Replacements in a minibinder against a DUF4286 protein

The starting design was a 68-residue minibinder modelled against a DUF4286 domain-containing protein from Bacteroidota. All structures and binding outcomes here were computed, and none was measured.

Target sequence: MILYNITFTVFNEIEEDFVQWMKETHIPDIFATGLFTEHRFFRLLNSPDDHATNYSLQFYAENTGKLIEYESRFAHALRYETQARYGQKALAFRTLMEAVK

Starting design: RIIIDAEAGGFSATLEADSVDELRELFKEVIEAYKEYLKESGEDEEEEKLSVRILKKAFEQHISQFVN

The binder's first strand paired with a target strand, D5 and E7 making backbone hydrogen bonds to target R94 and A92. Its second helix lay across the target's sheet and reached the loop around target D49. Side chains from both elements surrounded target F93, while Y34 and L38 in the first helix rested against target Q88.

Design 1 combined D5->F and A8->H. With these replacements, binding was predicted to be far poorer than for the starting design. In the first strand, D5 had formed a salt bridge with target R94, and A8 had grazed target Q88 and L91. The new complex could not be modelled reliably, so lost charge pairing and crowding were only possible explanations. The starting design remained the running best.

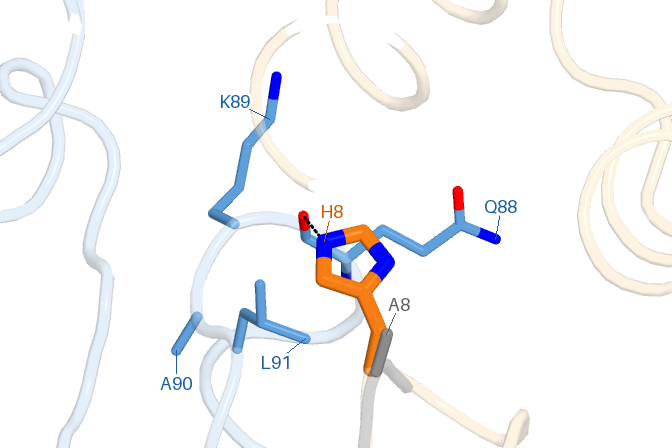
Binder A8->H near target Q88, K89, A90 and L91, with the old side chain gray, the new one orange and target residues blue. Only one of the repeated predictions is pictured each time, with dashes for its possible hydrogen bonds; a bond that most other predictions lack is treated as absent in the text.

Design 2 introduced E7->Q and H62->F. Following these replacements, predicted binding was greatly enhanced. Binder Q7 kept the strand pairing with target A92, exchanged a salt bridge to target R94 for a hydrogen bond, and reached the backbone of target R79. In the second helix, F62 gave up histidine's hydrogen bond to target T95 and lay against target T7, F93 and T95. A nonpolar ring plausibly suited this patch of aromatic and threonine methyl groups, although either replacement could have supplied the gain. This became the running best.

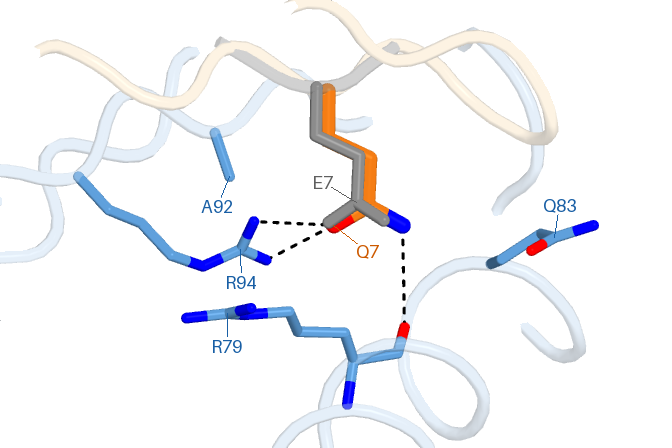
Binder E7->Q with target R79, Q83, A92 and R94.

Design 3 added K57->D and F66->W to the running best. The predicted consequence was roughly preserved binding. Binder K57 had formed a salt bridge with target D49, whereas D57 put like charges together. Near the helix end, F66 had only brushed target T95, but the larger W66 contacted target N5 and M97 and hydrogen-bonded to target T7. A gain there may have offset the repulsion. Neither replacement was kept.

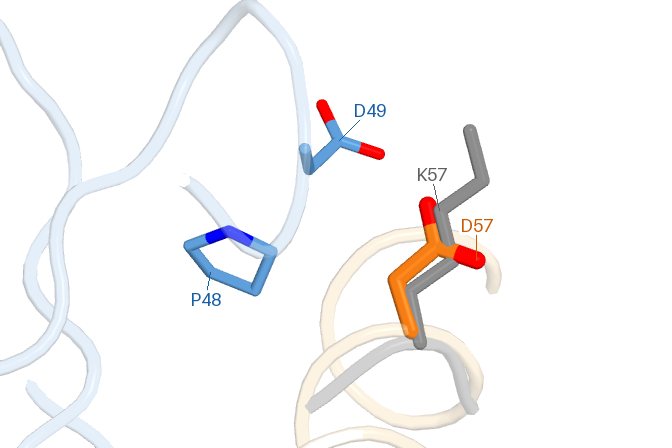
Binder K57->D beside target P48 and D49.

Design 4 carried D5->Q and G9->H. With both made, binding was expected to be far poorer, and no dependable placement emerged. Glutamine removed the charge that D5 had offered target R94. G9, in the loop after the first strand, had shared a backbone hydrogen bond with target G87, perhaps in a conformation that favored glycine. The pair was discarded.

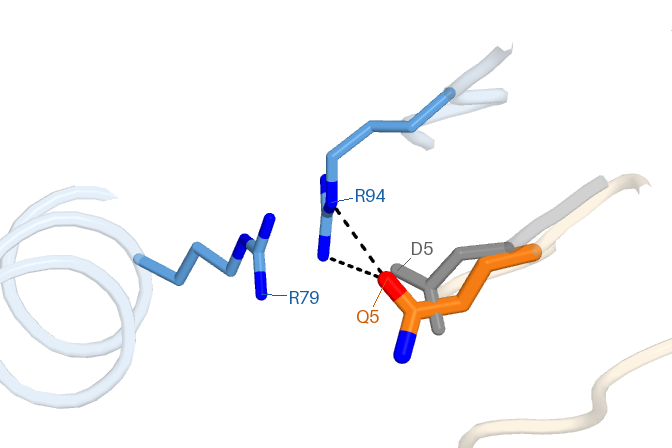
Binder D5->Q with target R79 and R94.

Design 5 paired A6->L with Q61->N. Following this change, modelled binding was essentially unaltered. Binder L6 met target F93 as alanine had. The shorter amide of N61 stayed against target P48 and hydrogen-bonded to target N54 instead of the backbone of target N46. Both positions seemed to allow some variation, but the running best stood.

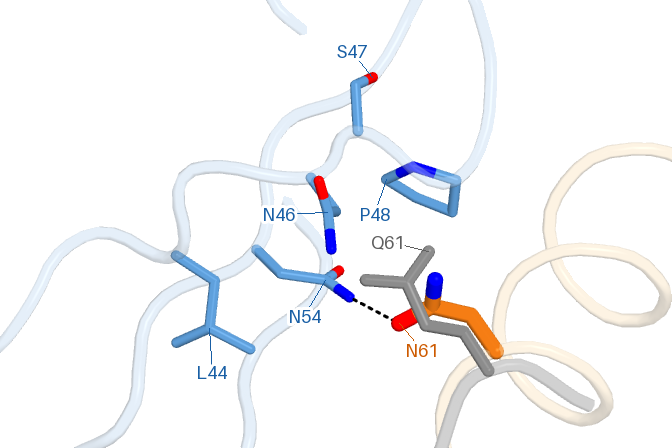
Binder Q61->N among target N46, S47, P48 and N54.

Design 6 introduced Y34->Q and R53->T. The computed consequence was weakened binding. In the first helix, Q34 retained little of tyrosine's contact with target Q88. In the second, the short, neutral T53 lost arginine's salt bridge to target D49 and hydrogen bond to target H51. New hydrogen bonds elsewhere apparently did not compensate, and the design was dropped.

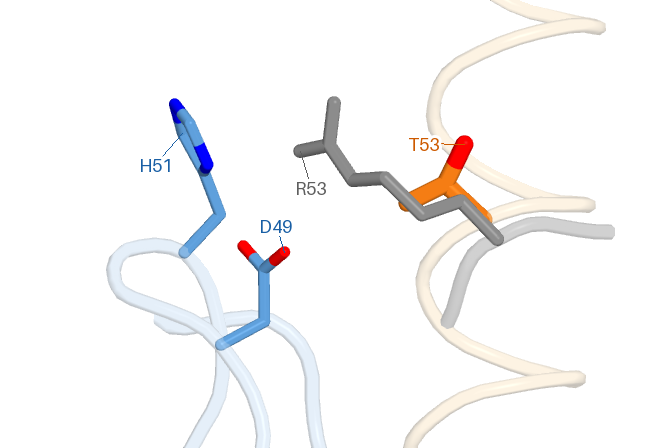
Binder R53->T beside target D49 and H51.

Design 7 contained E43->M and I54->L. With these in place, binding was predicted to be far poorer. Binder loop residue E43 had only skimmed target Q88, and M43 found no consistent partner. L54 touched target F11, D49 and A52, just as isoleucine had. The contacts did not explain so large a loss, and neither replacement was retained.

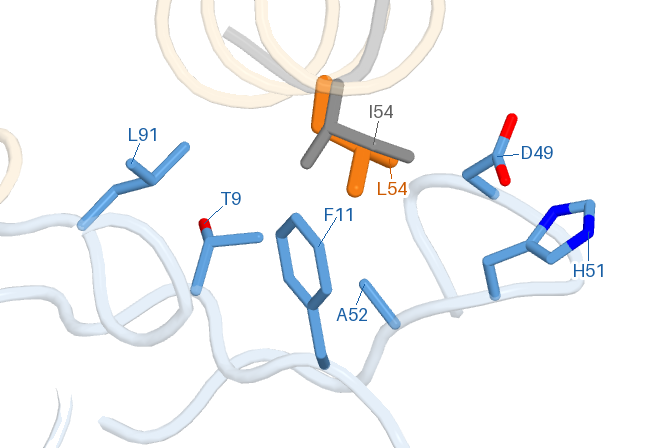
Binder I54->L among target F11, D49, H51 and A52.

Design 8 combined G10->H and A58->L. Following these replacements, predicted binding was sharply reduced, and the binder's position became uncertain. A58 had sat against target T9 and F93, where the second helix crossed the sheet and leucine may have lacked room. Loop residue G10 had lain at the fringe of target Q83 and Q88, so a bulky histidine could also have interfered. The running best was unchanged.

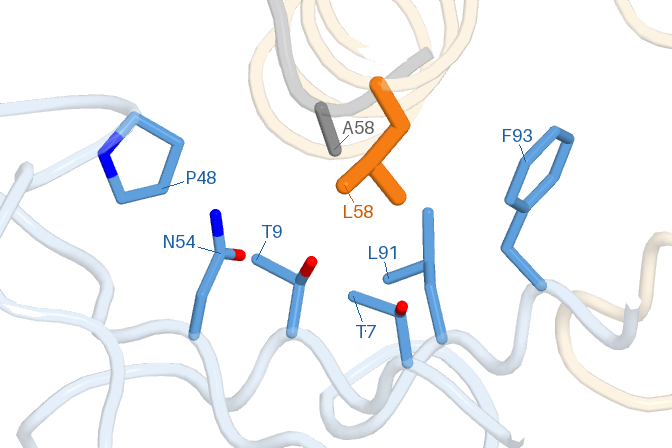
Binder A58->L facing target T7, T9, N54 and F93.

Design 9 carried Y37->F and A58->Q. The modelled consequence was greatly weakened binding. Without its hydroxyl, binder residue 37 lost a hydrogen bond to target Q88. Q58 gained hydrogen bonds to target T9 and N54, but nearby binder K57 and Q61 lost contacts with target D49 and N46, respectively. This suggested that a longer side chain disturbed the seating of the helix, though its effect was not isolated. Both replacements were set aside.

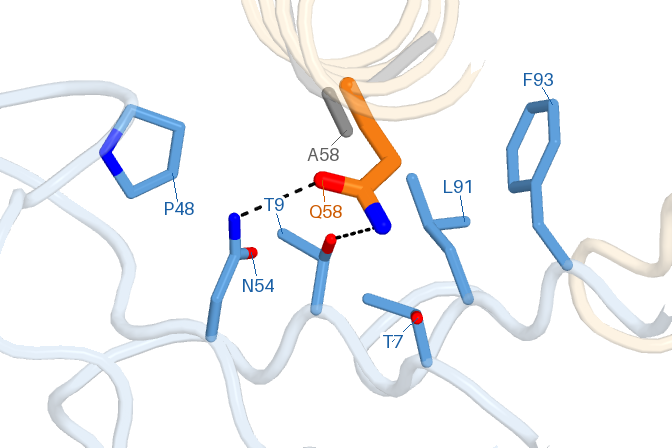
Binder A58->Q with target T9, P48, N54 and F93.

Design 10 paired G9->L with F59->I. With this pair, binding was expected to be far poorer, and the model settled on no trustworthy arrangement. Leucine may have distorted the binder loop that bonded to target G87, while isoleucine removed an aromatic ring that had rested on target F93. Neither was carried forward.

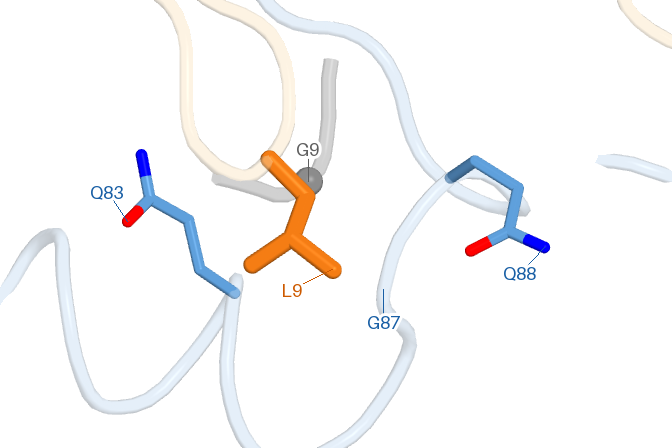
Binder G9->L near target Q83, G87 and Q88.

Design 11 introduced S41->L and S51->L. Following these replacements, predicted binding was enhanced. Neither serine had made lasting contact with the target. L51, in the second helix, now lay against target F11 and Q88, while L41 in the first helix just reached target Q88. Binder A8 and Y34 gained hydrogen bonds to that same glutamine, and binder E47 formed a salt bridge with target K89. Filling unused space with nonpolar side chains probably helped, though the leucines were not tested separately. This became the running best.

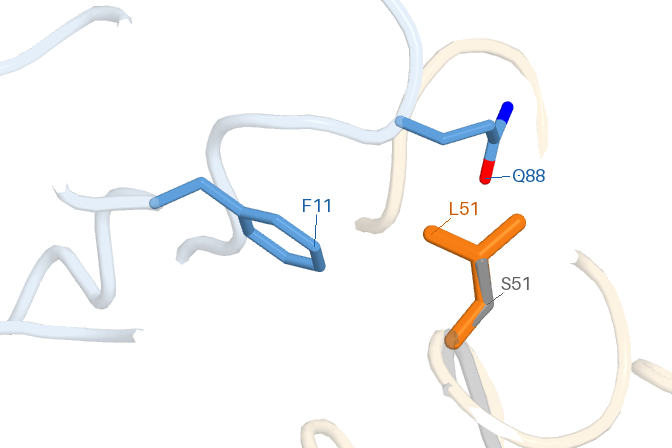
Binder S51->L beside target F11 and Q88.

Design 12 added G10->A and L55->Y to the new running best. The predicted consequence was approximately preserved binding. The methyl group of A10 met target Q83, and Y55 covered target L91 and F93 as leucine had. A small loop side chain and an aromatic helix residue seemed acceptable together, but they were not adopted.

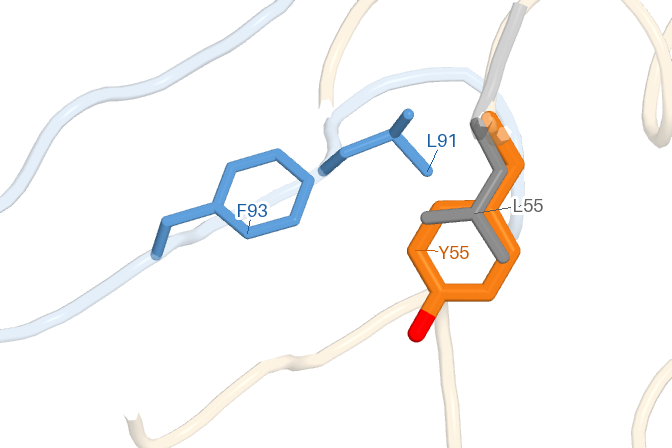
Binder L55->Y with target L91 and F93.

Design 13 contained I3->V and D44->S. With both made, binding was predicted to be comparable. Binder residue 3 kept its hydrogen bond to target T95, presumably because it used the backbone, and loop residue 44 had no regular target partner in either form. The running best stood.

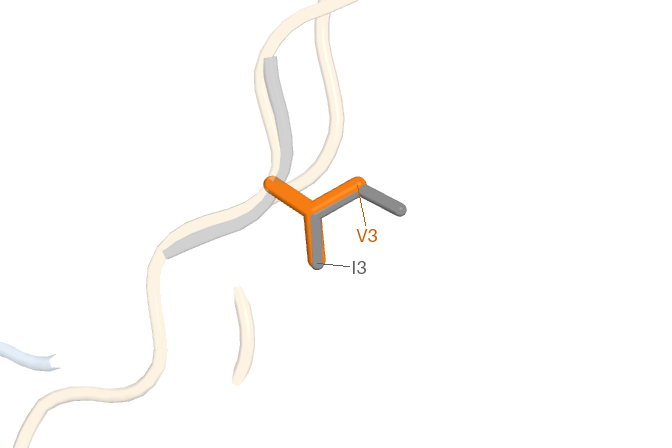
Binder I3->V, with no target residue near enough to be drawn.

Design 14 combined I54->A and F62->R. Following this change, computed binding was greatly reduced. A54 still touched target F11 but no longer reached target D49. R62 retained the ring's packing partners and added hydrogen bonds to target T7 and T95, while the bond from binder I3 to target T95 disappeared. Thinner packing and the cost of partly burying a charge may have outweighed the new bonds. The design was dropped.

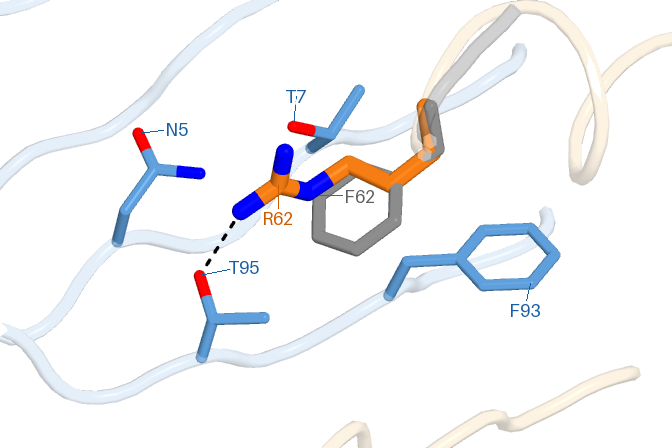
Binder F62->R over target N5, T7, F93 and T95.

Design 15 carried G9->V and Y34->H. The expected consequence was much weaker binding, with no reliable bound structure to inspect. Branched valine may have been unable to adopt the shape that let G9 bond to target G87. Histidine also replaced a tyrosine that had both leaned on and hydrogen-bonded to target Q88. Neither replacement was kept.

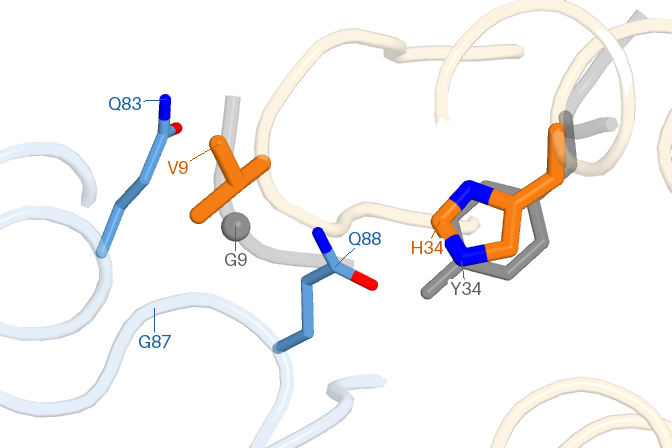
Binder G9->V and Y34->H around target Q83, G87 and Q88.

Design 16 paired K57->F with F62->Y. With these replacements, binding was predicted to be far poorer. F57 stayed against target P48 and D49 but could not form lysine's salt bridge. Y62 kept contact with target T7 and F93 and lost target T95. The missing charge, a poorly accommodated hydroxyl, or both could have been responsible. The running best was retained.

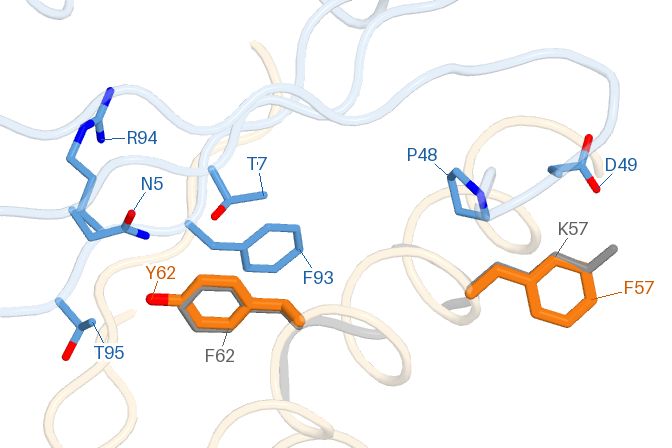
Binder F62->Y and K57->F with target T7, P48, D49, F93 and T95.

Design 17 introduced A8->L and F59->L. Following these replacements, modelled binding was sharply reduced. L59 still touched target F93. L8 gained contact with target L91 and F93, but its backbone hydrogen bond to target Q88 disappeared, as did that between binder G9 and target G87. Extra bulk may have lifted the end of the strand, although losing the F59 ring could also have mattered. The pair was discarded.

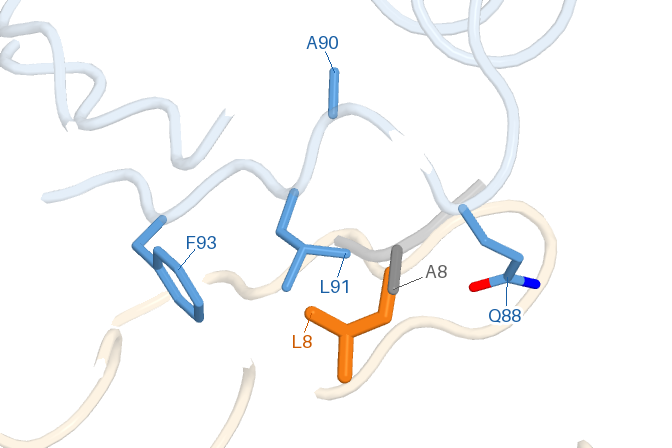
Binder A8->L near target Q88, A90, L91 and F93.

Design 18 combined G9->S and F62->I. The predicted consequence was greatly weakened binding. S9 touched target G87 and Q88 without glycine's backbone hydrogen bond, and I62 fell short of target T95. Binder I3, Q7 and A8 also lost hydrogen bonds to the target, suggesting a disturbance along the first strand. Neither replacement was adopted.

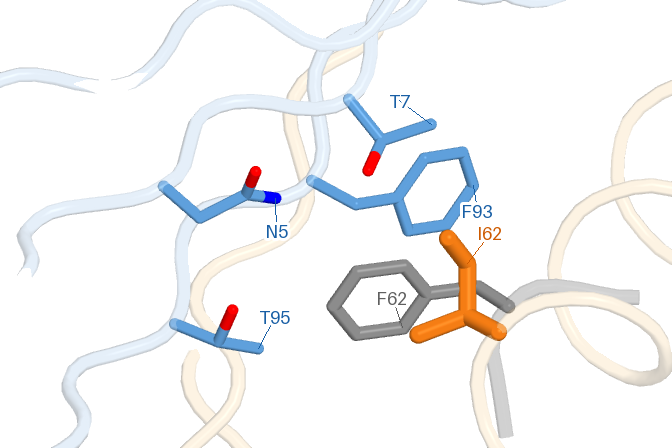
Binder F62->I over target N5, T7, F93 and T95.

The overall best was design 11, carrying E7->Q, S41->L, S51->L and H62->F. Its interface was modelled with confidence, and its predicted binding was far better than that of the starting design.

Final sequence: RIIIDAQAGGFSATLEADSVDELRELFKEVIEAYKEYLKELGEDEEEEKLLVRILKKAFEQFISQFVN

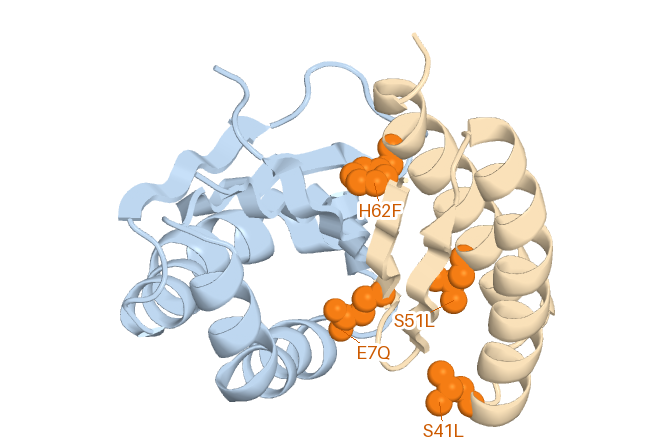
The whole final complex, with the target pale blue, the binder pale orange and side chains that differ from the start as orange spheres.

For this target, the predictions favored a binder strand whose backbone bonded along target A92, R94 and T95 and continued to target Q88 and G87. That stretch carried acidic D5 opposite target R94, a neutral amide at Q7, a small A8 and glycine at position 9. Over the sheet, they favored nonpolar binder side chains: L50, L51 and I54 around target F11, and I4, A6, L55, a small A58 and F59 around target F93, with F62 spanning target T7, F93 and T95. At the edges, the preferred design placed basic R53 and K57 beside target D49, and Y34 and L38 against target Q88.

The predictions tolerated the changes tried at binder positions 3, 6, 44, 55 and 61. They disfavored every design that replaced binder G9, D5, I54 or F59, enlarged A8 or A58, or exchanged F62 for arginine, tyrosine or isoleucine, as well as those that shortened Y34 or R53. Because replacements came in pairs, these were patterns rather than isolated effects. Added contacts were a poor guide when they came at the expense of the strand's hydrogen bonds or the close fit of the helix.